Student: The target is a DUF3135 domain-containing protein from Motiliproteus, and the binder is a nanobody.
Target sequence: MDISQKMSPRQQATLSTLIRRFNQERLPRIQAMQVRVHQGELLGEIELQYLERVIRDLRRNQAKALGNPRFEALLSKVVALYVDVTDKALENERAFRQR
Starting nanobody, the initial template: QVQLQESGGGLVEAGGSLRLSCLGSGLTDSFQIMGWFRQAPGKEREFVASIFWREGITNYADSVKGRFTISRDNAKNTVYLQMSSLKPEDTAVYYCAGAGLRTPTVWGQGTQVTVSS

Folding the sequences together gives this model.
């Protein structure tokens, strides 16, 4: 991390608000999806579109949040959740079709 | 169609180093994120490291920060995981994964890493 990448106070406040809203609203929703798919539930198109929007939004913000430890921890958690949820949902879909 | 193939695993003494490679074949340019996960016997698969394919920005699990480095070679369609200061608790099957928008995550078949004390 070098000095040229430091954020202004206004930019820092905007990022902090984004991270807080994400932790309060989006992360619990994805974690609830995780619980549901591990119980054998299927995900619909709306849930899949939501997951795609979450990843897209994090990608858009990553360049300006470079080196911020709170954003990096959030991104790591969300990438892991995204992979787990979509993999399990696909597994459930295959199992359901074979019934 | 899209396939990922890991290589570079093996047996290494604690404190040693290994470099894992993940070679993509097929239409891998649709991935947004590539990464490494690992699974030890009797444990759930856990995140190790990821890289946004176009931006090159990396993420690491806390347990490997400062010891592991993920990198990519776009010309060879390859992602690497350089592992240093290896510990017995790093013993696991390591999987490469590629994730994109509206596409299923693609997984490699895994490569065993065993760290002896």
């Amino acid at each position: 991390m070098d000095i040229s990448q430091k954020m202004s106070p206004r930019q820092q406040a905007t990022l902090s608000t984004l991270i807080r809203r994400f932790n309060q609203e989006r992360l619990p929703r994805i974690q609830a999806m995780q619980v549901r798919v591990h119980q054998g539930e299927l995900l619909g198109e709306i849930e899949l579109q939501y997951l795609e929007r979450v990843i897209r939004d994090l990608r858009r913000n990553q360049a300006k949040a470079l080196g911020n430890p709170r954003f990096e921890a959030l991104l790591s958690k969300v990438v892991a959740l995204y992979v787990d949820v979509t993999d399990k949902a696909l597994e459930n879909e295959r199992a359901f079709r074979q019934r | 169609q899209v396939q990922l193939q890991e290589s570079g695993g093996g047996l290494v003494e604690a404190g040693g180093s290994l470099r894992l490679s993940c070679l993509g074949s097929g239409l891998t340019d649709s991935f947004q994120i590539m990464g490494w996960f690992r699974q030890a016997p009797g444990k759930e698969r856990e995140f190790v490291a990821s890289i946004f394919w176009r931006e090159g920005i990396t993420n690491y699990a806390d347990s490997v920060k400062g010891r592991f480095t993920i990198s990519r070679d776009n010309a060879k369609n390859t992602v690497y995981l350089q592992m240093s200061s290896l510990k017995p608790e790093d013993t696991a099957v390591y999987y490469c994964a590629g994730a994109g928008l509206r596409t299923p995550t693609v997984w490699g078949q895994g490569t065993q890493v065993t760290v002896s004390s």
Every structure and every effect discussed here is a computer prediction scored at the binding interface, not a laboratory measurement.

Student: The first mutation is Asn59 to Tyr. What does Asn59 do in the template?

Tutor: Counting straight along the chain, Asn59 sits in the nanobody's CDR2 and rests against the target's Leu75. With Tyr there, predicted affinity decreases, so the template stays as it is. The model doesn't settle on a clear placement for this mutant, so its new contacts can't be read. A plausible reason is size: Tyr is much bulkier than Asn in a spot that already fits.

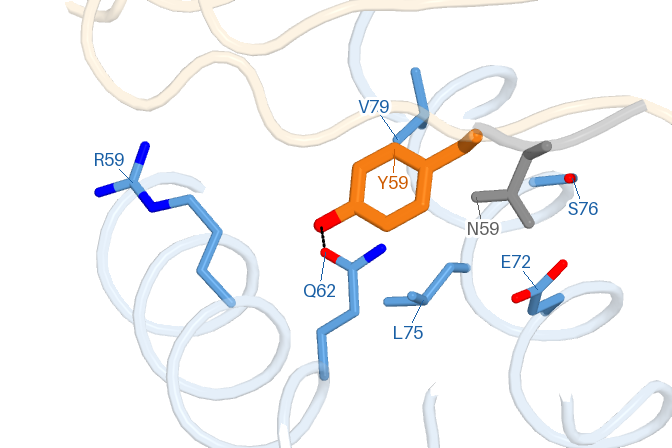
Close-up of Asn59 to Tyr, with the old side chain in gray, the new one in orange and target residues, including Leu75, Glu72 and Ser76, in blue. Dashes in these pictures mark polar contacts in a single prediction; the description keeps to bonds found in a majority of the models.

Student: Next is Ile33 to Ser. Ile33 is in CDR1 and lies against the target's Ile55 and Val79. Does a small polar residue work there?

Tutor: The mutant is predicted to bind far more weakly, and the template is kept. Again no reliable placement emerges. Ser is smaller and more polar than Ile, so it probably can't fill the greasy contact with Ile55 and Val79.

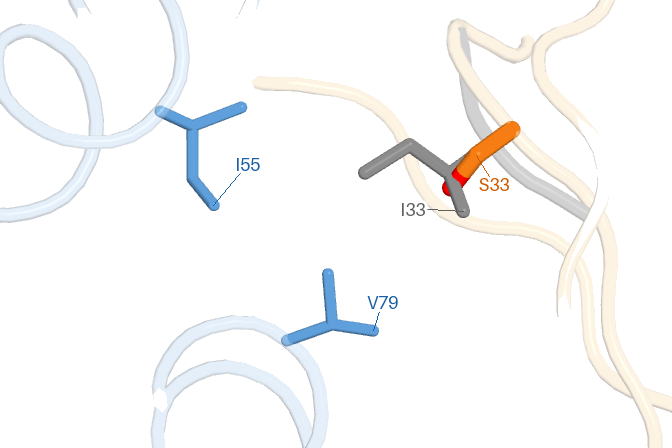
The Ile33 to Ser mutant laid onto the earlier design's pose, near target residues Ile55 and Val79.

Student: What about Phe52 to Tyr? That only adds a hydroxyl to the ring.

Tutor: Phe52, in CDR2, covers the target's Arg59, Gln62 and Leu75. Small as the change looks, predicted affinity decreases sharply, and the template is unchanged. The mutant's pose is too uncertain to show which contacts survive. The added hydroxyl may be poorly tolerated where the ring meets Leu75, but that is only an inference.

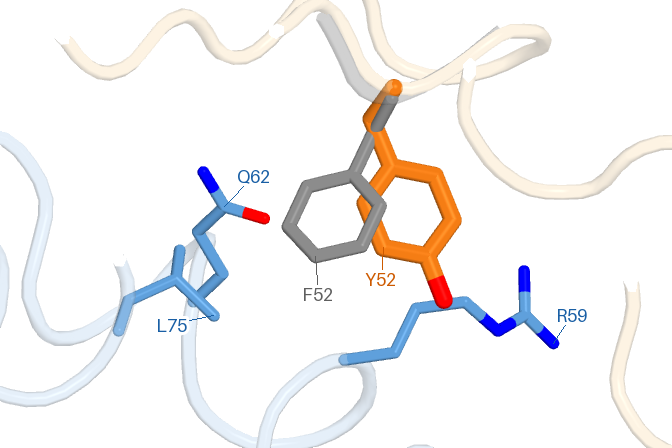
The Phe52 to Tyr mutant laid onto the earlier design's pose, near target residues Arg59, Gln62 and Leu75.

Student: Now Glu55 to Gln, which keeps the shape but removes the charge. What is Glu55 touching?

Tutor: Glu55, also in CDR2, forms a salt bridge with the target's Arg59. The Gln mutant is predicted to bind much more weakly, so Glu55 remains in the template. No trustworthy pose comes out, but the likely reason is simple: Gln is neutral and can't make a salt bridge with Arg59.

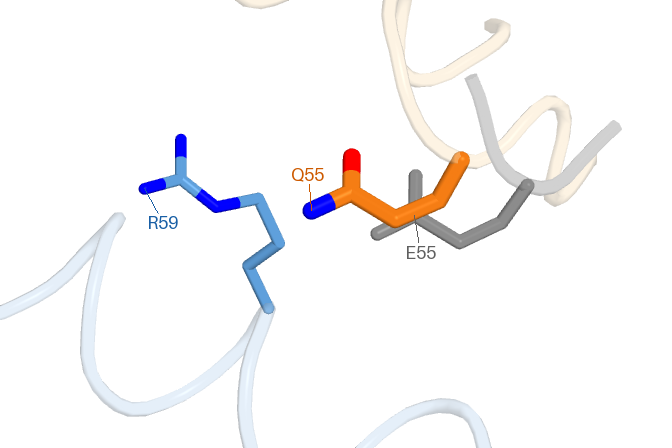
Close-up of Glu55 to Gln, with target residue Arg59.

Student: The next mutant carries two mutations, Arg54 to Tyr and Pro104 to Ser. Where do they sit?

Tutor: Arg54 is in CDR2 and only grazes the target's Arg59. Pro104 is in CDR3 and leans on Leu90. Together they leave predicted affinity about the same, and the template doesn't change. Tyr54 finds no steady partner on the target, while Ser104 keeps the Leu90 contact. Little was at stake at position 54, which may be why so little shifts.

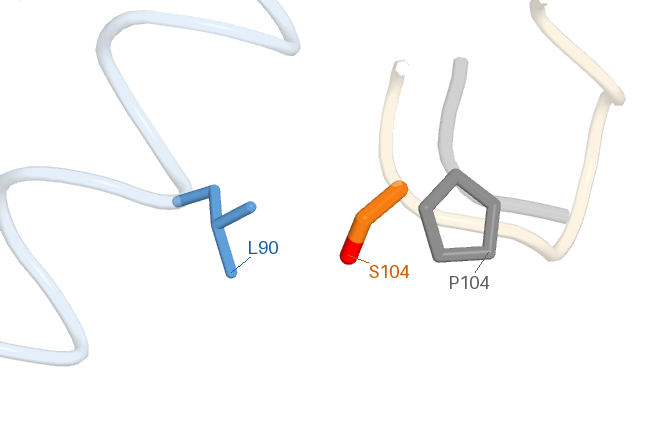
Close-up of Pro104 to Ser, with target residue Leu90.

Student: Back to Phe52, this time to Glu. In the template it still covers Arg59, Gln62 and Leu75. Could a negative charge pair with Arg59 instead?

Tutor: It doesn't pay off in the prediction: affinity decreases, and Phe52 stays. The model gives no clear pose, so whether Glu52 reaches Arg59 is unknown. Glu is charged and lacks the ring, so it is probably a poor partner for Leu75.

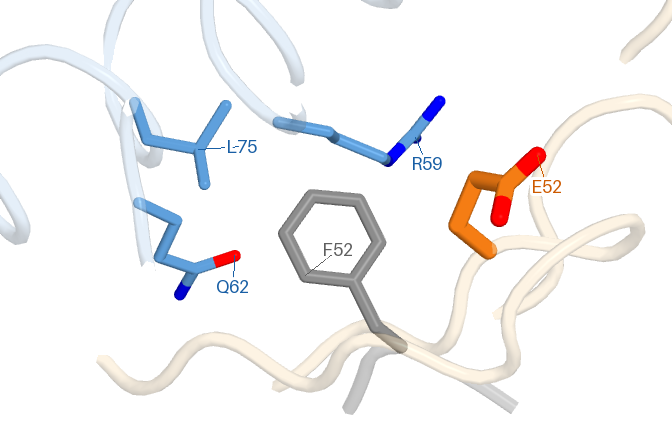
Close-up of Phe52 to Glu, with target residues Arg59, Gln62 and Leu75.

Student: Another pair: Phe52 to Ala with Leu101 to Glu. Leu101 is in CDR3, isn't it?

Tutor: Yes, and it lies against the target's Glu52, while Phe52 has the contacts we've just listed. This mutant is predicted to bind far more weakly, and the template stands. Its pose is unresolved. One likely problem is that Glu101 brings a negative charge towards the target's own negative Glu52, but the two mutations came together, so the loss can't be assigned to either one.

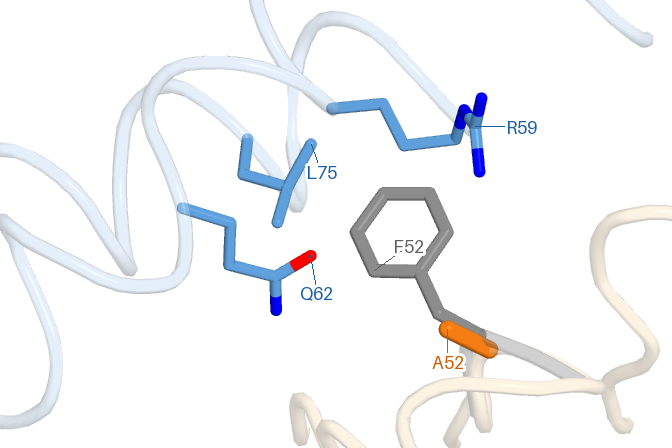
The Phe52 to Ala change laid onto the earlier design's pose, near target residues Arg59, Gln62 and Leu75.

Student: Glu55 to Trp swaps the charge at the Arg59 salt bridge for a large aromatic ring. How does that fare?

Tutor: Predicted affinity drops sharply, so the template keeps Glu55. There is no dependable pose to inspect. As with Gln, the negative charge facing Arg59 is gone, and the ring's extra surface evidently doesn't make up for it in the prediction.

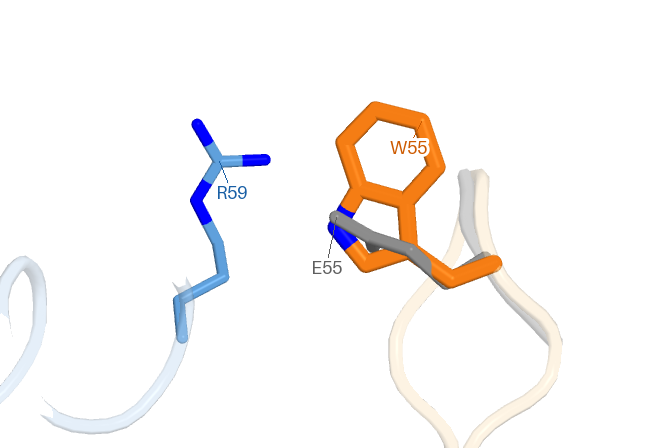
The Glu55 to Trp mutant laid onto the earlier design's pose, near target residue Arg59.

Student: Then Ile57 to Gly. Ile57 is in CDR2 and touches the target's Gln62. Does removing the whole side chain matter?

Tutor: It is predicted to bind more tightly, and this mutant becomes the new template. Gly57 now only brushes Gln62. Nearby, Glu55 lies against Arg59 as well as pairing with it, and the Asn59 side chain hydrogen-bonds to the backbone of Glu72. Ile against polar Gln62 was probably a weak match, so little is lost by removing it.

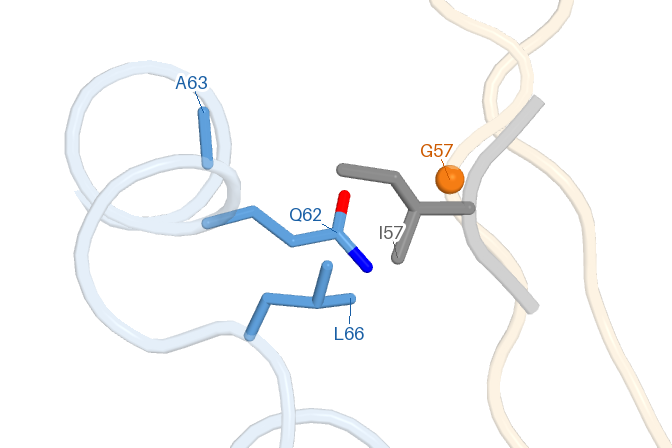
Close-up of Ile57 to Gly, with target residues Gln62, Ala63 and Leu66.

Student: On that template, Pro104 to Gly. Pro104 still leans on Leu90. What happens?

Tutor: Predicted affinity increases greatly, and the Gly104 mutant is the new template. Gly104 itself makes only slight contact with Thr86 and Leu90. The gains are elsewhere: Gln32 hydrogen-bonds to Tyr82 instead of Arg59, Ile33 reaches Tyr82, and Ala99 meets Val83. A backbone hydrogen bond from Gly100 to Tyr82 is lost. Gly is more flexible than Pro, which may let the loop settle differently, but the contacts don't fully explain so large a gain.

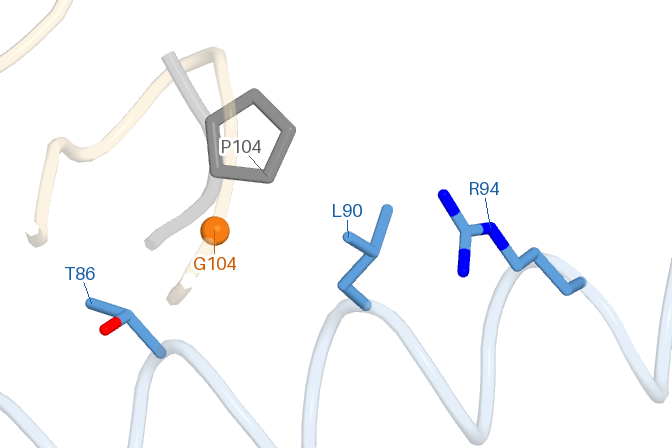
Close-up of Pro104 to Gly, with target residues Thr86, Leu90 and Arg94.

Student: Now Ile33 to Thr together with Phe52 to Tyr. What do the old residues touch in this template?

Tutor: Ile33 touches Ile55, Val79 and Tyr82; Phe52 covers Arg59, Gln62 and Leu75. The double mutant is predicted to bind far more weakly, so the template holds. This time the contacts are visible. Thr33 keeps only Tyr82, and Tyr52 keeps only Arg59. Asn59 gains hydrogen bonds to Glu72 and to the backbone of Ser76, but Leu101 loses Leu51 and Tyr82, and a salt bridge from Lys65 to Glu72 disappears. The likely cause is lost greasy contact, though the pair doesn't show how much each mutation costs.

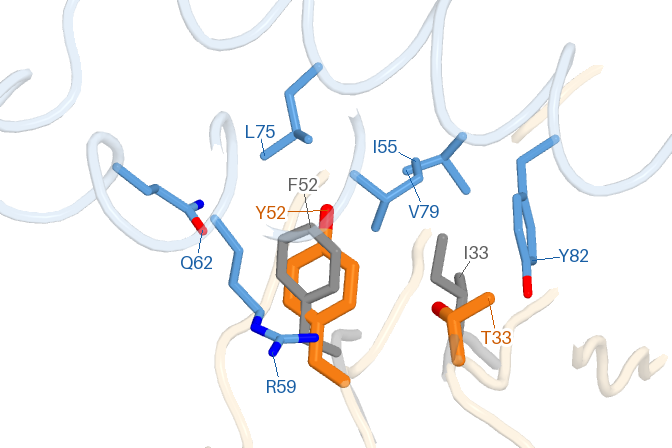
Close-up of Ile33 to Thr and Phe52 to Tyr, with target residues including Ile55, Arg59, Leu75, Val79 and Tyr82.

Student: Thr105 to Val is a swap of similar size. What does Thr105 contribute?

Tutor: Thr105, in CDR3, hydrogen-bonds through its side chain to Thr86 and to the backbone of Val83 and Asp87, and it also rests on those last two residues. With Val, predicted affinity decreases, and Thr105 stays in the template. Val105 still contacts Val83, Thr86 and Asp87, but it has no hydroxyl, so all those hydrogen bonds go. That is the likely reason, although Gln32 also loses its hydrogen bond to Tyr82 and Ala99 its contact with Val83.

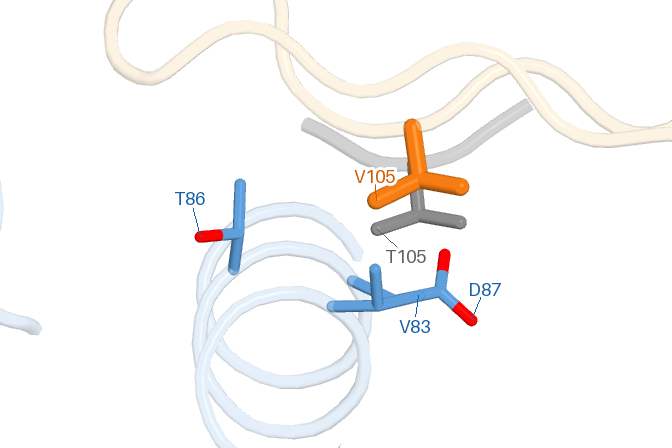
Close-up of Thr105 to Val, with target residues Val83, Thr86 and Asp87.

Student: Next, Gln32 to Phe with Glu55 to Asp. Gln32, in CDR1, hydrogen-bonds to Tyr82, and Glu55 pairs with Arg59. Is either safe to change?

Tutor: Together they are predicted to bind more tightly, and this mutant becomes the template. Phe32 spreads over Glu52, Ile55, Arg56 and Tyr82, while Asp55 keeps the salt bridge with Arg59. Asn59 gains hydrogen bonds to Glu72 and to the backbone of Ser76. In exchange, Ile33 loses Tyr82, and Phe52 loses Gln62 and Leu75. The broad aromatic contact of Phe32 may be what helps, but nothing here separates the two mutations.

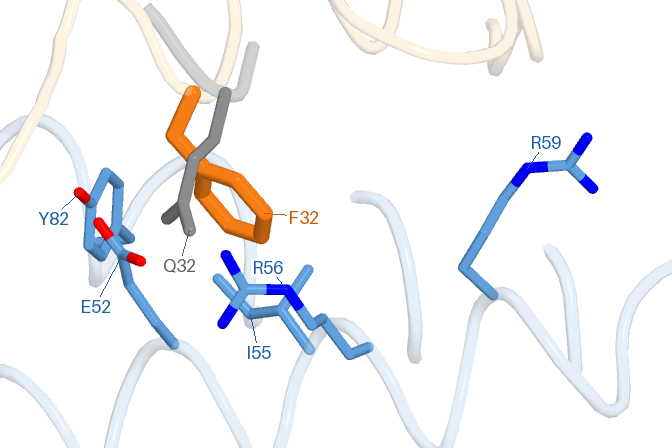
Close-up of Gln32 to Phe, with target residues Glu52, Ile55, Arg56, Arg59 and Tyr82.

Student: Then Gly100 to Lys with Thr105 to Leu, both in CDR3. Could Lys100 reach the target's Glu52?

Tutor: Gly100 only skims Glu52, Tyr82 and Thr86, and Thr105 has the hydrogen bonds described before. Predicted affinity decreases, and the template is retained. Lys100 merely grazes Glu52, without a salt bridge. Leu105 touches Val83, Thr86 and Asp87 but, like Val, can't hydrogen-bond through its side chain, which probably accounts for part of the loss. New salt bridges, from the nanobody's Arg45 to Asp87 and from Arg102 to the target's Glu45, don't rescue it. The share due to Lys100 is unknown.

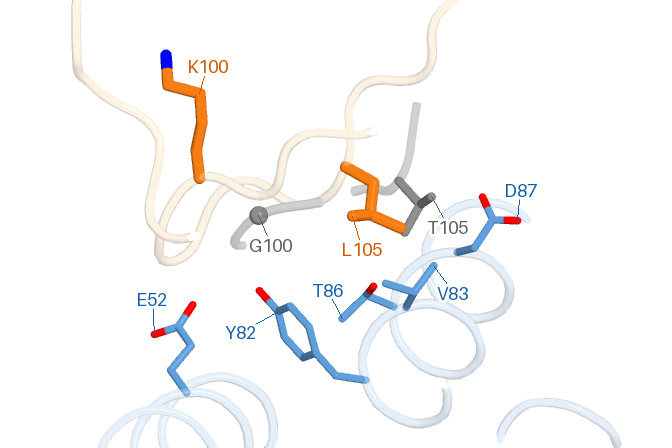
Close-up of Gly100 to Lys and Thr105 to Leu, with target residues Glu52, Tyr82, Val83, Thr86 and Asp87.

Student: Ser50 to Trp puts a very large residue in CDR2. What does Ser50 touch now?

Tutor: Ser50 has just a slight contact with Val79. The Trp mutant is predicted to bind much more weakly, and the template keeps Ser50. Trp50 does gain contact with Val79 and Val83, yet its neighbors pay: Ile33 loses Ile55, Phe47 loses Val79, and Tyr60 loses its backbone hydrogen bond to Ser76. Trp is probably too big for this spot and displaces residues that already fit.

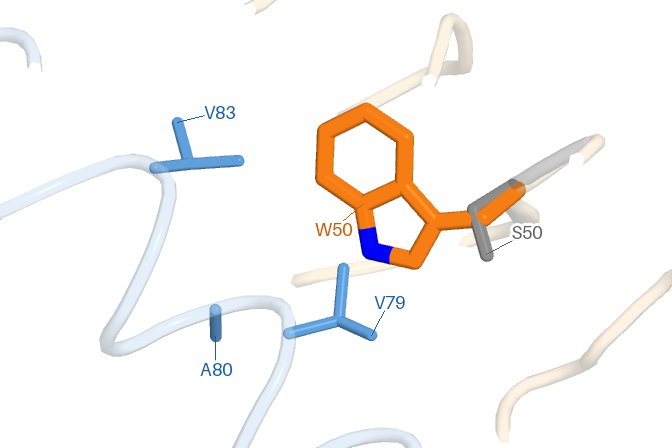
Close-up of Ser50 to Trp, with target residues Val79, Ala80 and Val83.

Student: And Ala99 to Leu? Ala99 is in CDR3, against Tyr82 and Val83. Is a bigger greasy residue welcome there?

Tutor: Predicted affinity decreases sharply, so Ala99 stays. Leu99 still touches Tyr82 and Val83, but Ile33 loses both Ile55 and Val79, and Leu101 loses Leu48. A new backbone hydrogen bond from Gly100 to Tyr82 doesn't compensate. Leu's extra bulk likely pushes the surrounding contacts apart.

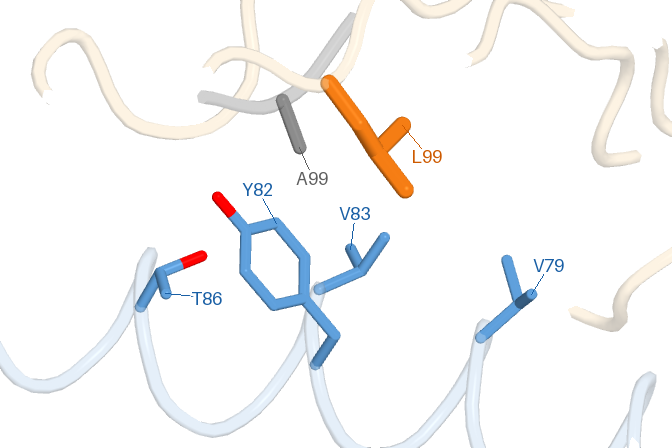
Close-up of Ala99 to Leu, with target residues Val79, Tyr82, Val83 and Thr86.

Student: So which design is best overall?

Tutor: The current template, which carries Ile57 to Gly, Pro104 to Gly, Gln32 to Phe and Glu55 to Asp. It is predicted to bind far more tightly than the starting nanobody.
Best design: QVQLQESGGGLVEAGGSLRLSCLGSGLTDSFFIMGWFRQAPGKEREFVASIFWRDGGTNYADSVKGRFTISRDNAKNTVYLQMSSLKPEDTAVYYCAGAGLRTGTVWGQGTQVTVSS

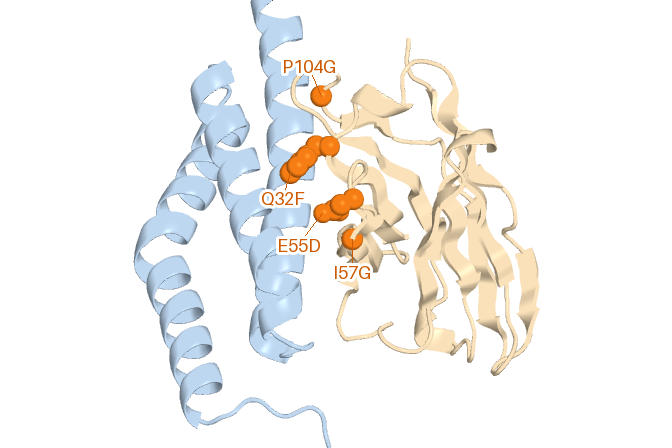
The whole complex, with the target in pale blue, the nanobody in pale orange and the side chains that differ from the start as orange spheres.

Student: What does this target want from a binder?

Tutor: The predictions favor greasy side chains over its helical patch of Ile55, Leu75, Val79, Tyr82 and Val83. Position 33 wants Ile: Ser does badly, and so does Thr, though Thr was tried only alongside Tyr52. Position 52 wants Phe, since Tyr and Glu both lose alone. Phe32 appears helpful, but it was tested only with Asp55.

Position 55 needs a negative charge for Arg59. Glu and Asp both keep the salt bridge, while neutral Gln and Trp fail. Position 105 wants Thr, whose side chain combines contact with hydrogen bonds; Val costs affinity, and Leu also loses those bonds. Asn59 is better kept than replaced by Tyr, and in the best design it hydrogen-bonds to Glu72 and Ser76.

Small residues suit positions 50 and 99, where Trp and Leu disturb their neighbors. Gly is favored at 57 and 104, even though it touches little itself; at 104, Ser brought no gain when paired with Tyr54. Leu101 looks useful against Leu48, Gln49 and Glu52, but its only replacement, Glu, came with another mutation.

What to avoid, then, is polar groups in the greasy patch, loss of the charge facing Arg59, and bulk where the fit is already close. A new contact isn't enough if it costs the neighbors theirs.